# A nanobody against a Sphingobium DnaJ domain protein

Target, a DnaJ domain-containing protein from an unclassified Sphingobium: MIKWRNLDDPYSDRLASVRAQTPHDILGVPADCTKTQARRAYLALVKTYHPDHADPFMAAYNQEMLKLVNQAYAHVSKQAV

Starting nanobody, numbered sequentially along the chain: EVQLVESGGGLVQAGGSLRLSCAASGRTSSIEYMGWFRQAPGKERTFVARISWSSGSTYYADSVKGRFTISRDNAKNTVYLQMNSLKPEDTAIYYCAALVSISPFLLKLYWGQGTQVTVSS

Predicted structure:
């Protein structure tokens, strides 16, 4: 069990909520988005969660979010035109 | 964007008390937690206390438990740290932090500029 002592409890609840969302919802794009829309949304999220630009106290949360964002983008980009 | 402004730091004798304040401004409607961290000279920044904005639930580092009390005033978007029984090892820059939901899936941690607390023996 990984403990997030500094801000731990809200992170676990938030991550569970994110994992329950659709790939399009995770990226914040409509179901009929274009590839350009998907890519712009993806890059904005990667910038937010990237460890080189992230607060070290957010590192564990940001790492998990990047995994979810990458997975969502892979899914959405296959389906978008 | 959230801006945080700390106040209330200063010089105090060991055994004394100080009350820190941190006022949040900007997009404050989505604050989930506010809290305090501190950084002693030459040391890394460490957690002190946090409070849930919605429930008021609190959590403290072991080193301050029983001596420090975190509280909030949601109407003023302000968090407080009452520091009692201060020790020289509490000397640090104290930073206010806010954990903010900037979208349904985005959390961001914002920091204040810090306020110096110095506890003399």
């Amino acid at each position: 069990m990984i403990k997030w002592r500094n801000l731990d409890d809200p992170y676990s609840d938030r991550l569970a909520s994110v994992r329950a969302q659709t790939p399009h919802d995770i990226l914040g794009v409509p179901a009929d988005c274009t590839k350009t829309q998907a890519r712009r949304a993806y890059l904005a999220l990667v910038k937010t969660y990237h460890p080189d630009h992230a607060d070290p106290f957010m590192a564990a949360y940001n790492q998990e979010m990047l995994k979810l964002v990458n997975q969502a983008y892979a899914h959405v980009s296959k389906q978008a035109v | 964007e959230v801006q945080l402004v700390e106040s209330g730091g200063g010089l105090v004798q060991a055994g004394g008390s100080l009350r820190l304040s941190c006022a949040a401004s900007g997009r404050t409607s989505s604050i989930e937690y506010m809290g305090w961290f501190r950084q002693a000279p030459g040391k890394e920044r460490t957690f002190v206390a946090r409070i849930s904005w919605s429930s008021g639930s609190t959590y403290y580092a072991d080193s301050v438990k029983g001596r420090f009390t975190i509280s909030r005033d949601n109407a003023k978007n302000t968090v407080y740290l009452q520091m009692n029984s201060l020790k020289p090892e509490d000397t640090a820059i104290y930073y206010c932090a806010a954990l903010v939901s900037i979208s349904p899936f985005l959390l961001k941690l914002y920091w204040g500029q810090g306020t110096q607390v110095t506890v003399s023996s």

All structures here are modeled, so every effect on binding is a prediction, not a measurement.

## CDR3 and the target's helices

Problem: What happens when the binder has asparagine in place of Ser101 and valine in place of Leu106?

Solution: The variant is expected to bind about as well as the start, which remains the working design. Asn101 loses serine's hydrogen bond to target Arg14, while Val106 keeps leucine's contacts with target Thr48 and Tyr49.

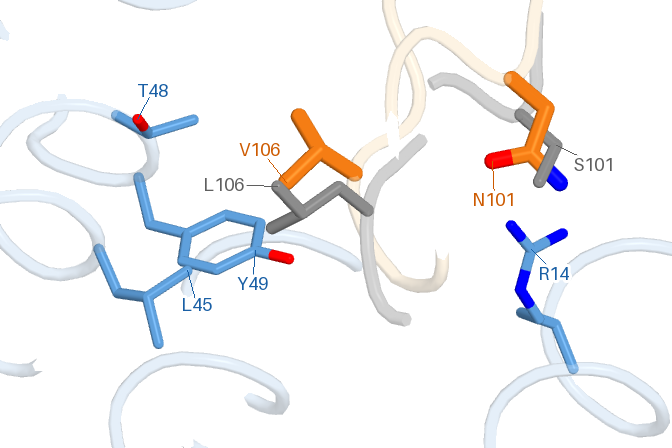
The swaps at 101 and 106 near target Arg14, Thr48 and Tyr49, with old side chains gray, new ones orange and target residues blue. The close-ups each come from a single predicted structure, whose polar contacts are dashed; some don't hold up in repeat predictions, and the text doesn't count them.

Problem: What about proline in place of Arg50, phenylalanine in place of both Pro104 and Leu106, and tryptophan in place of Leu109?

Solution: This is expected to be a much stronger binder and becomes the working design. Pro50 trades a salt bridge with target Asp8 for contact with Trp4. Where proline only grazed target Arg14, Phe104 hydrogen-bonds to it through the backbone and lies against Ser17, Val18 and Gln21. Phe106 keeps target Thr48. Trp109 keeps target Met58, adds Trp4 and Phe57, and hydrogen-bonds to Tyr11. Burying more nonpolar surface probably helps, though no single swap can take the credit.

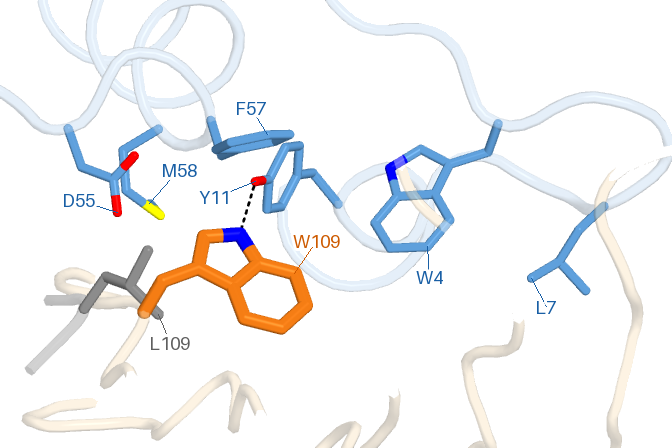
Tryptophan in place of Leu109, with target Trp4, Tyr11, Phe57 and Met58.

## CDR1 and CDR2

Problem: How does the binder fare with glycine in place of Tyr33 and asparagine in place of Ser52?

Solution: A much weaker binder is expected, so both swaps are dropped. Tyr33 rested against target Pro10, and Ser52 had no stable partner. The variant cannot be placed reliably, leaving the cause uncertain.

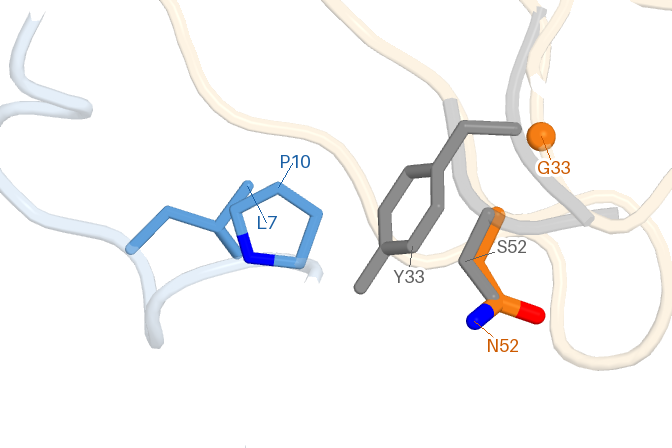
Gly33 and Asn52 overlaid on the earlier design's pose, near target Leu7 and Pro10.

Problem: What follows from valine in place of Met34 and aspartate in place of Ser55?

Solution: The variant is expected to be a stronger binder and is the new working design. Neither position touches the target consistently, before or after, so direct contacts do not explain the gain. Meanwhile, binder Tyr33 leaves target Pro10 and now hydrogen-bonds to the backbone of Ile2 and Trp4.

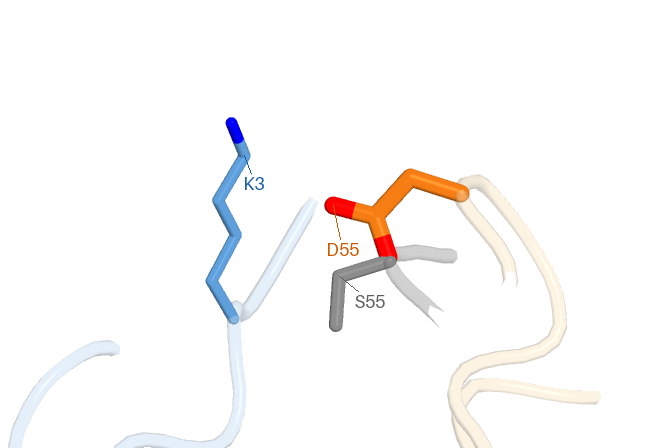
Aspartate in place of binder Ser55, with target Lys3.

Problem: What if the binder has tryptophan in place of Tyr33 and arginine in place of Tyr59?

Solution: Weaker binding is expected, and the working design stays. Both tyrosines lay against target Trp4 and hydrogen-bonded to its backbone. Trp33 merely brushes target Pro10, and Arg59 grazes Asp9, suggesting a lost hold on the target's N-terminal segment.

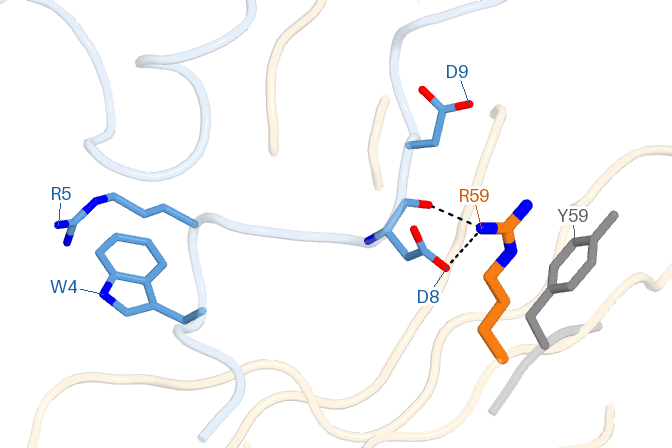
Arginine in place of Tyr59, with target Trp4, Arg5 and Asp9.

## The loops along the helical face

Problem: What is the effect of phenylalanine in place of Tyr59 and tryptophan in place of Phe105?

Solution: The variant is set aside, as it is expected to be a far weaker binder. Phe59 lacks the hydroxyl and loses the hydrogen bond to target Trp4. Trp105 keeps backbone hydrogen bonds to target Tyr49 and Tyr61 but loses Asp25, Ile26 and Met65, while binder Phe104 loses target Ser17 and Val18. The larger ring may fit poorly between the helices.

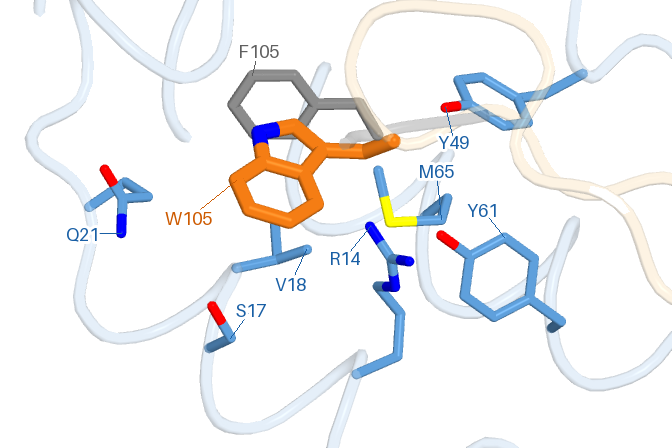
Tryptophan in place of Phe105, with target Arg14, Val18, Tyr61 and Met65.

Problem: How do proline in place of Glu32 and arginine in place of Tyr33 compare?

Solution: They are expected to make a much weaker binder and are not kept. No dependable pose emerges. Proline cannot form Glu32's salt bridge with target Arg14, and Arg33 brings positive charge to a basic region, so either might contribute.

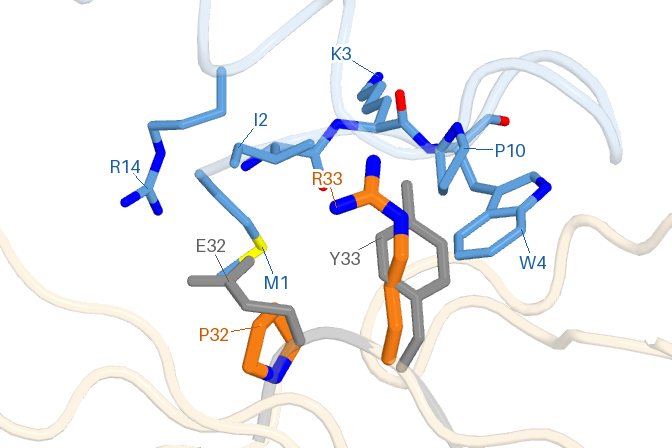
Pro32 and Arg33 overlaid on the earlier design's pose, near target Ile2, Trp4 and Arg14.

Problem: What about phenylalanine in place of Tyr33, isoleucine in place of Phe104, and tyrosine in place of both Phe105 and Leu107?

Solution: Binding is expected to be far weaker, so the working design stands. The variant has no trustworthy placement. Binder residues 104, 105 and 107 covered the target's helices around Arg14, Val18 and Tyr61, and reshaping them together plausibly spoils that fit.

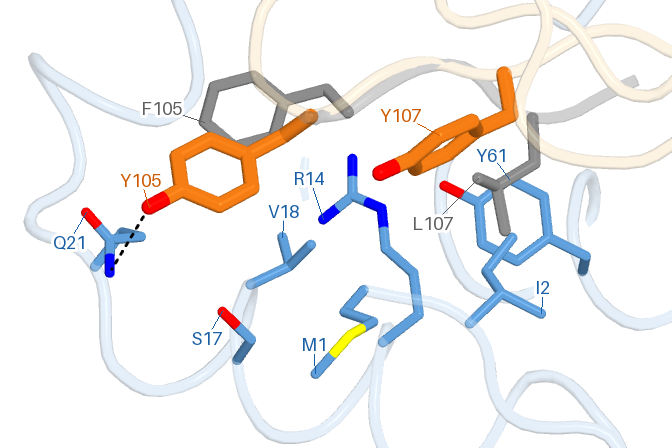
Tyrosine in place of Phe105 and Leu107, with target Arg14, Val18 and Tyr61.

Problem: What does phenylalanine in place of both Leu99 and Leu107 do?

Solution: It is expected to give a much weaker binder, and the leucines stay. Phe99 adds target Ile2, Trp4 and Met58, while Phe107 trades Tyr11 for Met58. However, binder Glu32 loses its salt bridge to target Arg14, and Phe105 loses target Asp25. The added bulk may displace neighboring residues.

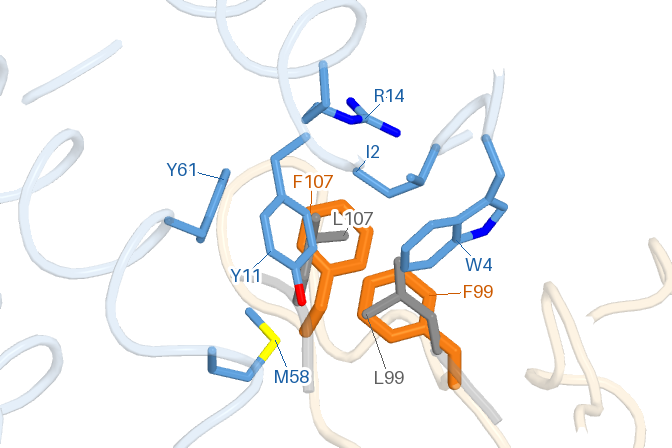
Phenylalanine in place of Leu99 and Leu107, with target Tyr11, Arg14 and Met58.

Problem: How does a variant with isoleucine in place of Pro50 and tyrosine in place of Leu107 fare?

Solution: A far weaker binder is expected, and neither swap carries forward. The pose shifts: position 50 moves from target Trp4 to Pro10, and Tyr107 loses target Ile2 and Tyr11. Binder Phe104 also loses its hydrogen bond to target Arg14. The larger side chains seem to unseat the binder.

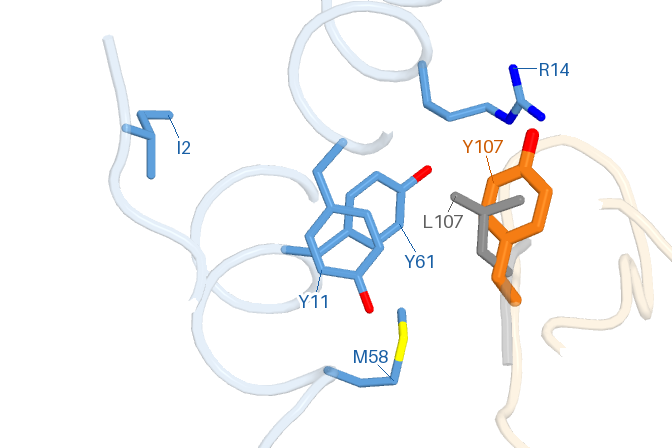
Tyrosine in place of Leu107, with target Ile2, Tyr11, Arg14 and Tyr61.

## Around the target's Trp4 and Tyr11

Problem: With Val34 and Asp55 in the binder, what comes of glycine in place of Tyr33 and asparagine in place of Ser52?

Solution: This variant is expected to be a stronger binder and becomes the working design. Gly33 gives up tyrosine's contacts, but Asn52 hydrogen-bonds to the backbone of target Ile2, and binder Leu99 reaches target Trp4. The same pair fared much worse earlier, so its value appears to depend on the surrounding sequence.

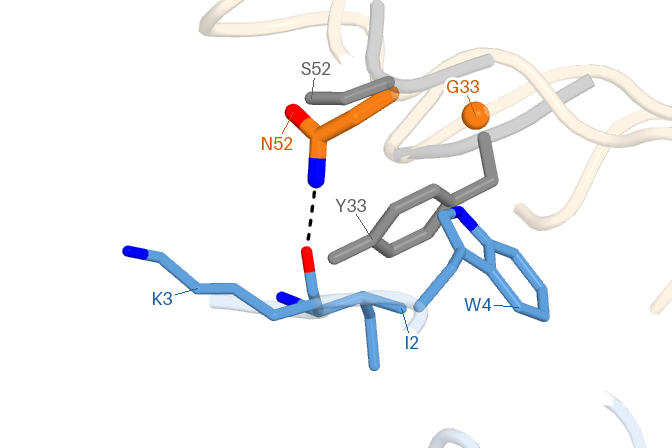
Gly33 and Asn52, with target Ile2, Lys3 and Trp4.

Problem: What about glycine in place of Pro50 and phenylalanine in place of Tyr59?

Solution: The expected result is a weaker binder, so the working design is unchanged. Pro50 lay against target Trp4 and Leu7, whereas glycine hardly reaches Trp4. Phe59 keeps target Trp4 and Arg5 but loses Asn6 and Leu7. Thinner packing around this segment is a likely cause.

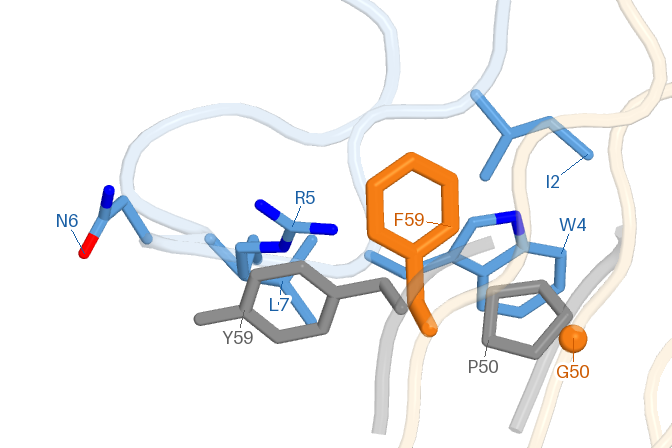
Gly50 and Phe59, with target Trp4, Arg5, Asn6 and Leu7.

Problem: What happens with arginine in place of Pro50 and leucine in place of Trp109?

Solution: Restoring these starting residues is expected to make a much weaker binder, and they are dropped. Both lose target Trp4, and Leu109 also loses Phe57 and the hydrogen bond to Tyr11. This supports Pro50 and Trp109 as a pair without separating their contributions.

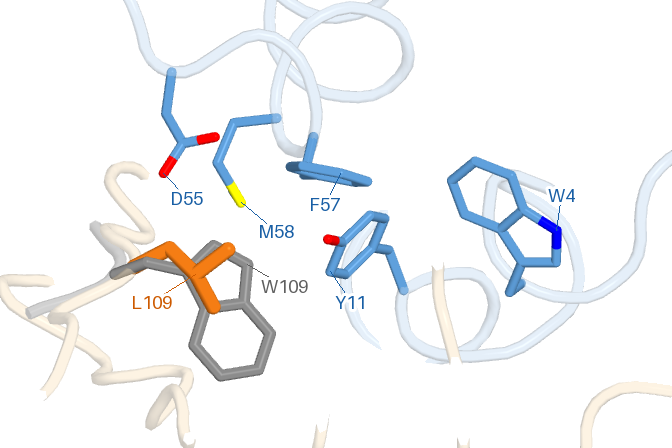
Leucine in place of Trp109, with target Trp4, Tyr11, Phe57 and Met58.

Problem: How about arginine in place of Pro50, leucine in place of Tyr59, and tryptophan in place of both Phe105 and Leu107?

Solution: Far weaker binding is expected, and the working design holds. With no reliable pose, blame cannot be assigned, though large rings might crowd the target's helices near Val18 and Tyr61.

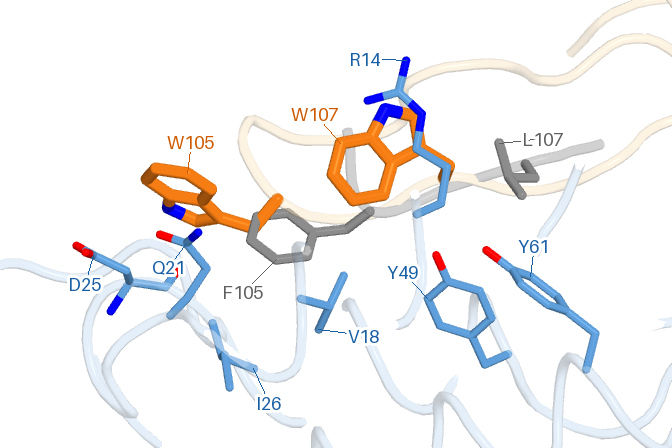
Tryptophan in place of Phe105 and Leu107, with target Arg14, Val18 and Tyr61.

Problem: What is the effect of leucine in place of Tyr59 and tyrosine in place of Phe106?

Solution: A stronger binder is expected, and this becomes the working design. Leu59 keeps target Trp4 and Asn6 but loses Arg5 and Leu7. Tyr106 keeps target Thr48 but loses Tyr49. These reduced contacts do not account for the improvement.

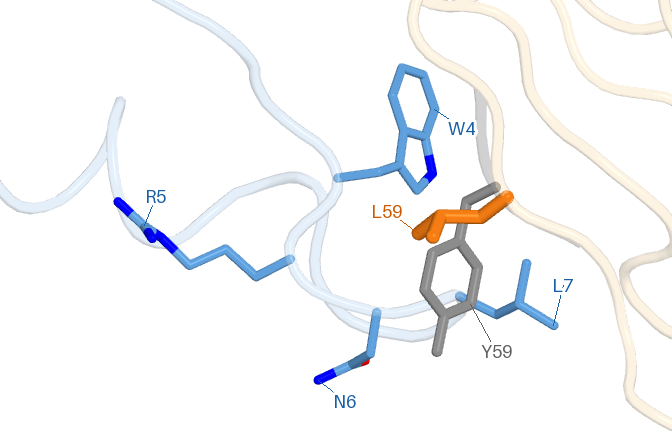
Leucine in place of Tyr59, with target Trp4, Arg5, Asn6 and Leu7.

Problem: What about glutamine in place of Asn52 and phenylalanine in place of Leu107?

Solution: The variant is expected to be a weaker binder and is not kept. Gln52 hydrogen-bonds to the backbone of target Trp4 instead of Ile2, and Phe107 adds target Met58. Binder Asp55 gains a salt bridge to target Lys3, but Ser101 loses target Arg14 and Phe105 loses target Asp25. Crowding in CDR3 may outweigh the gains.

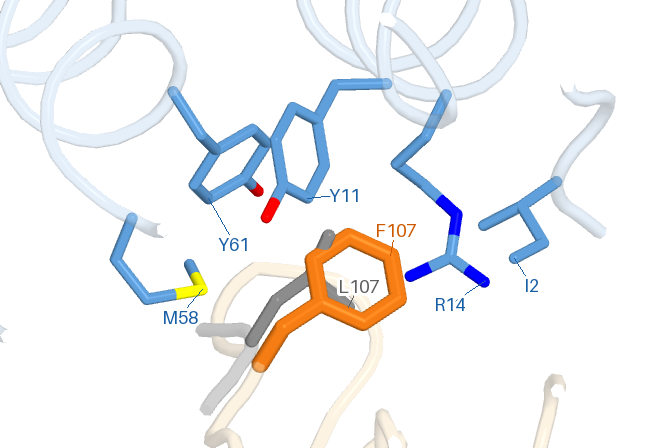
Phenylalanine in place of Leu107, with target Tyr11, Arg14, Met58 and Tyr61.

## The whole interface

The best design is the variant that introduces Leu59 and Tyr106. It has a confidently modeled interface and is expected to be a much stronger binder than the start.

Its sequence: EVQLVESGGGLVQAGGSLRLSCAASGRTSSIEGVGWFRQAPGKERTFVAPINWSDGSTLYADSVKGRFTISRDNAKNTVYLQMNSLKPEDTAIYYCAALVSISFFYLKWYWGQGTQVTVSS

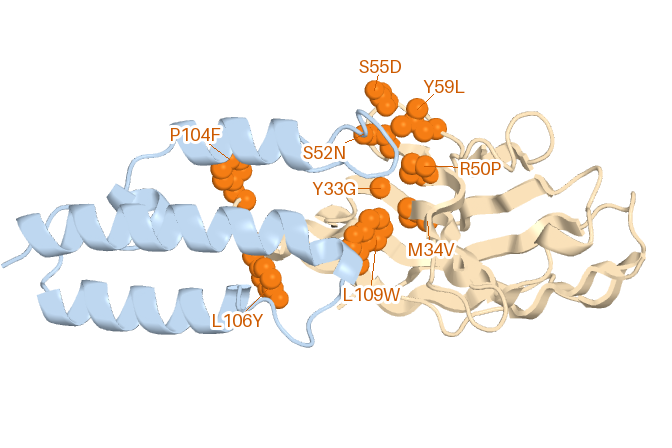
The final complex, with the target pale blue, the binder pale orange and side chains that differ from the start as orange spheres.

The predictions favor enclosing target Trp4 with nonpolar side chains: binder Phe47, Pro50, Leu59, Leu99 and Trp109. Trp109 also hydrogen-bonds to target Tyr11 and joins binder Phe37, Arg45 and Trp111 around target Phe57. Asparagine at 52 reaches the backbone of target Ile2, but together with Gly33 it is favored only once binder Val34 and Asp55 are present.

On the target's helices, the models favor phenylalanine at binder positions 104 and 105 around Val18, and leucine at 107 against Tyr11 and Tyr61. Binder Glu32 and Ser101 give target Arg14 acidic and hydrogen-bonding partners. Position 106, beside target Thr48, appears more tolerant.

The predictions argue against replacing Pro50, enlarging Phe105 or putting an aromatic ring at 107. Every variant that does so is expected to be a weaker binder, although none of these swaps is tested alone.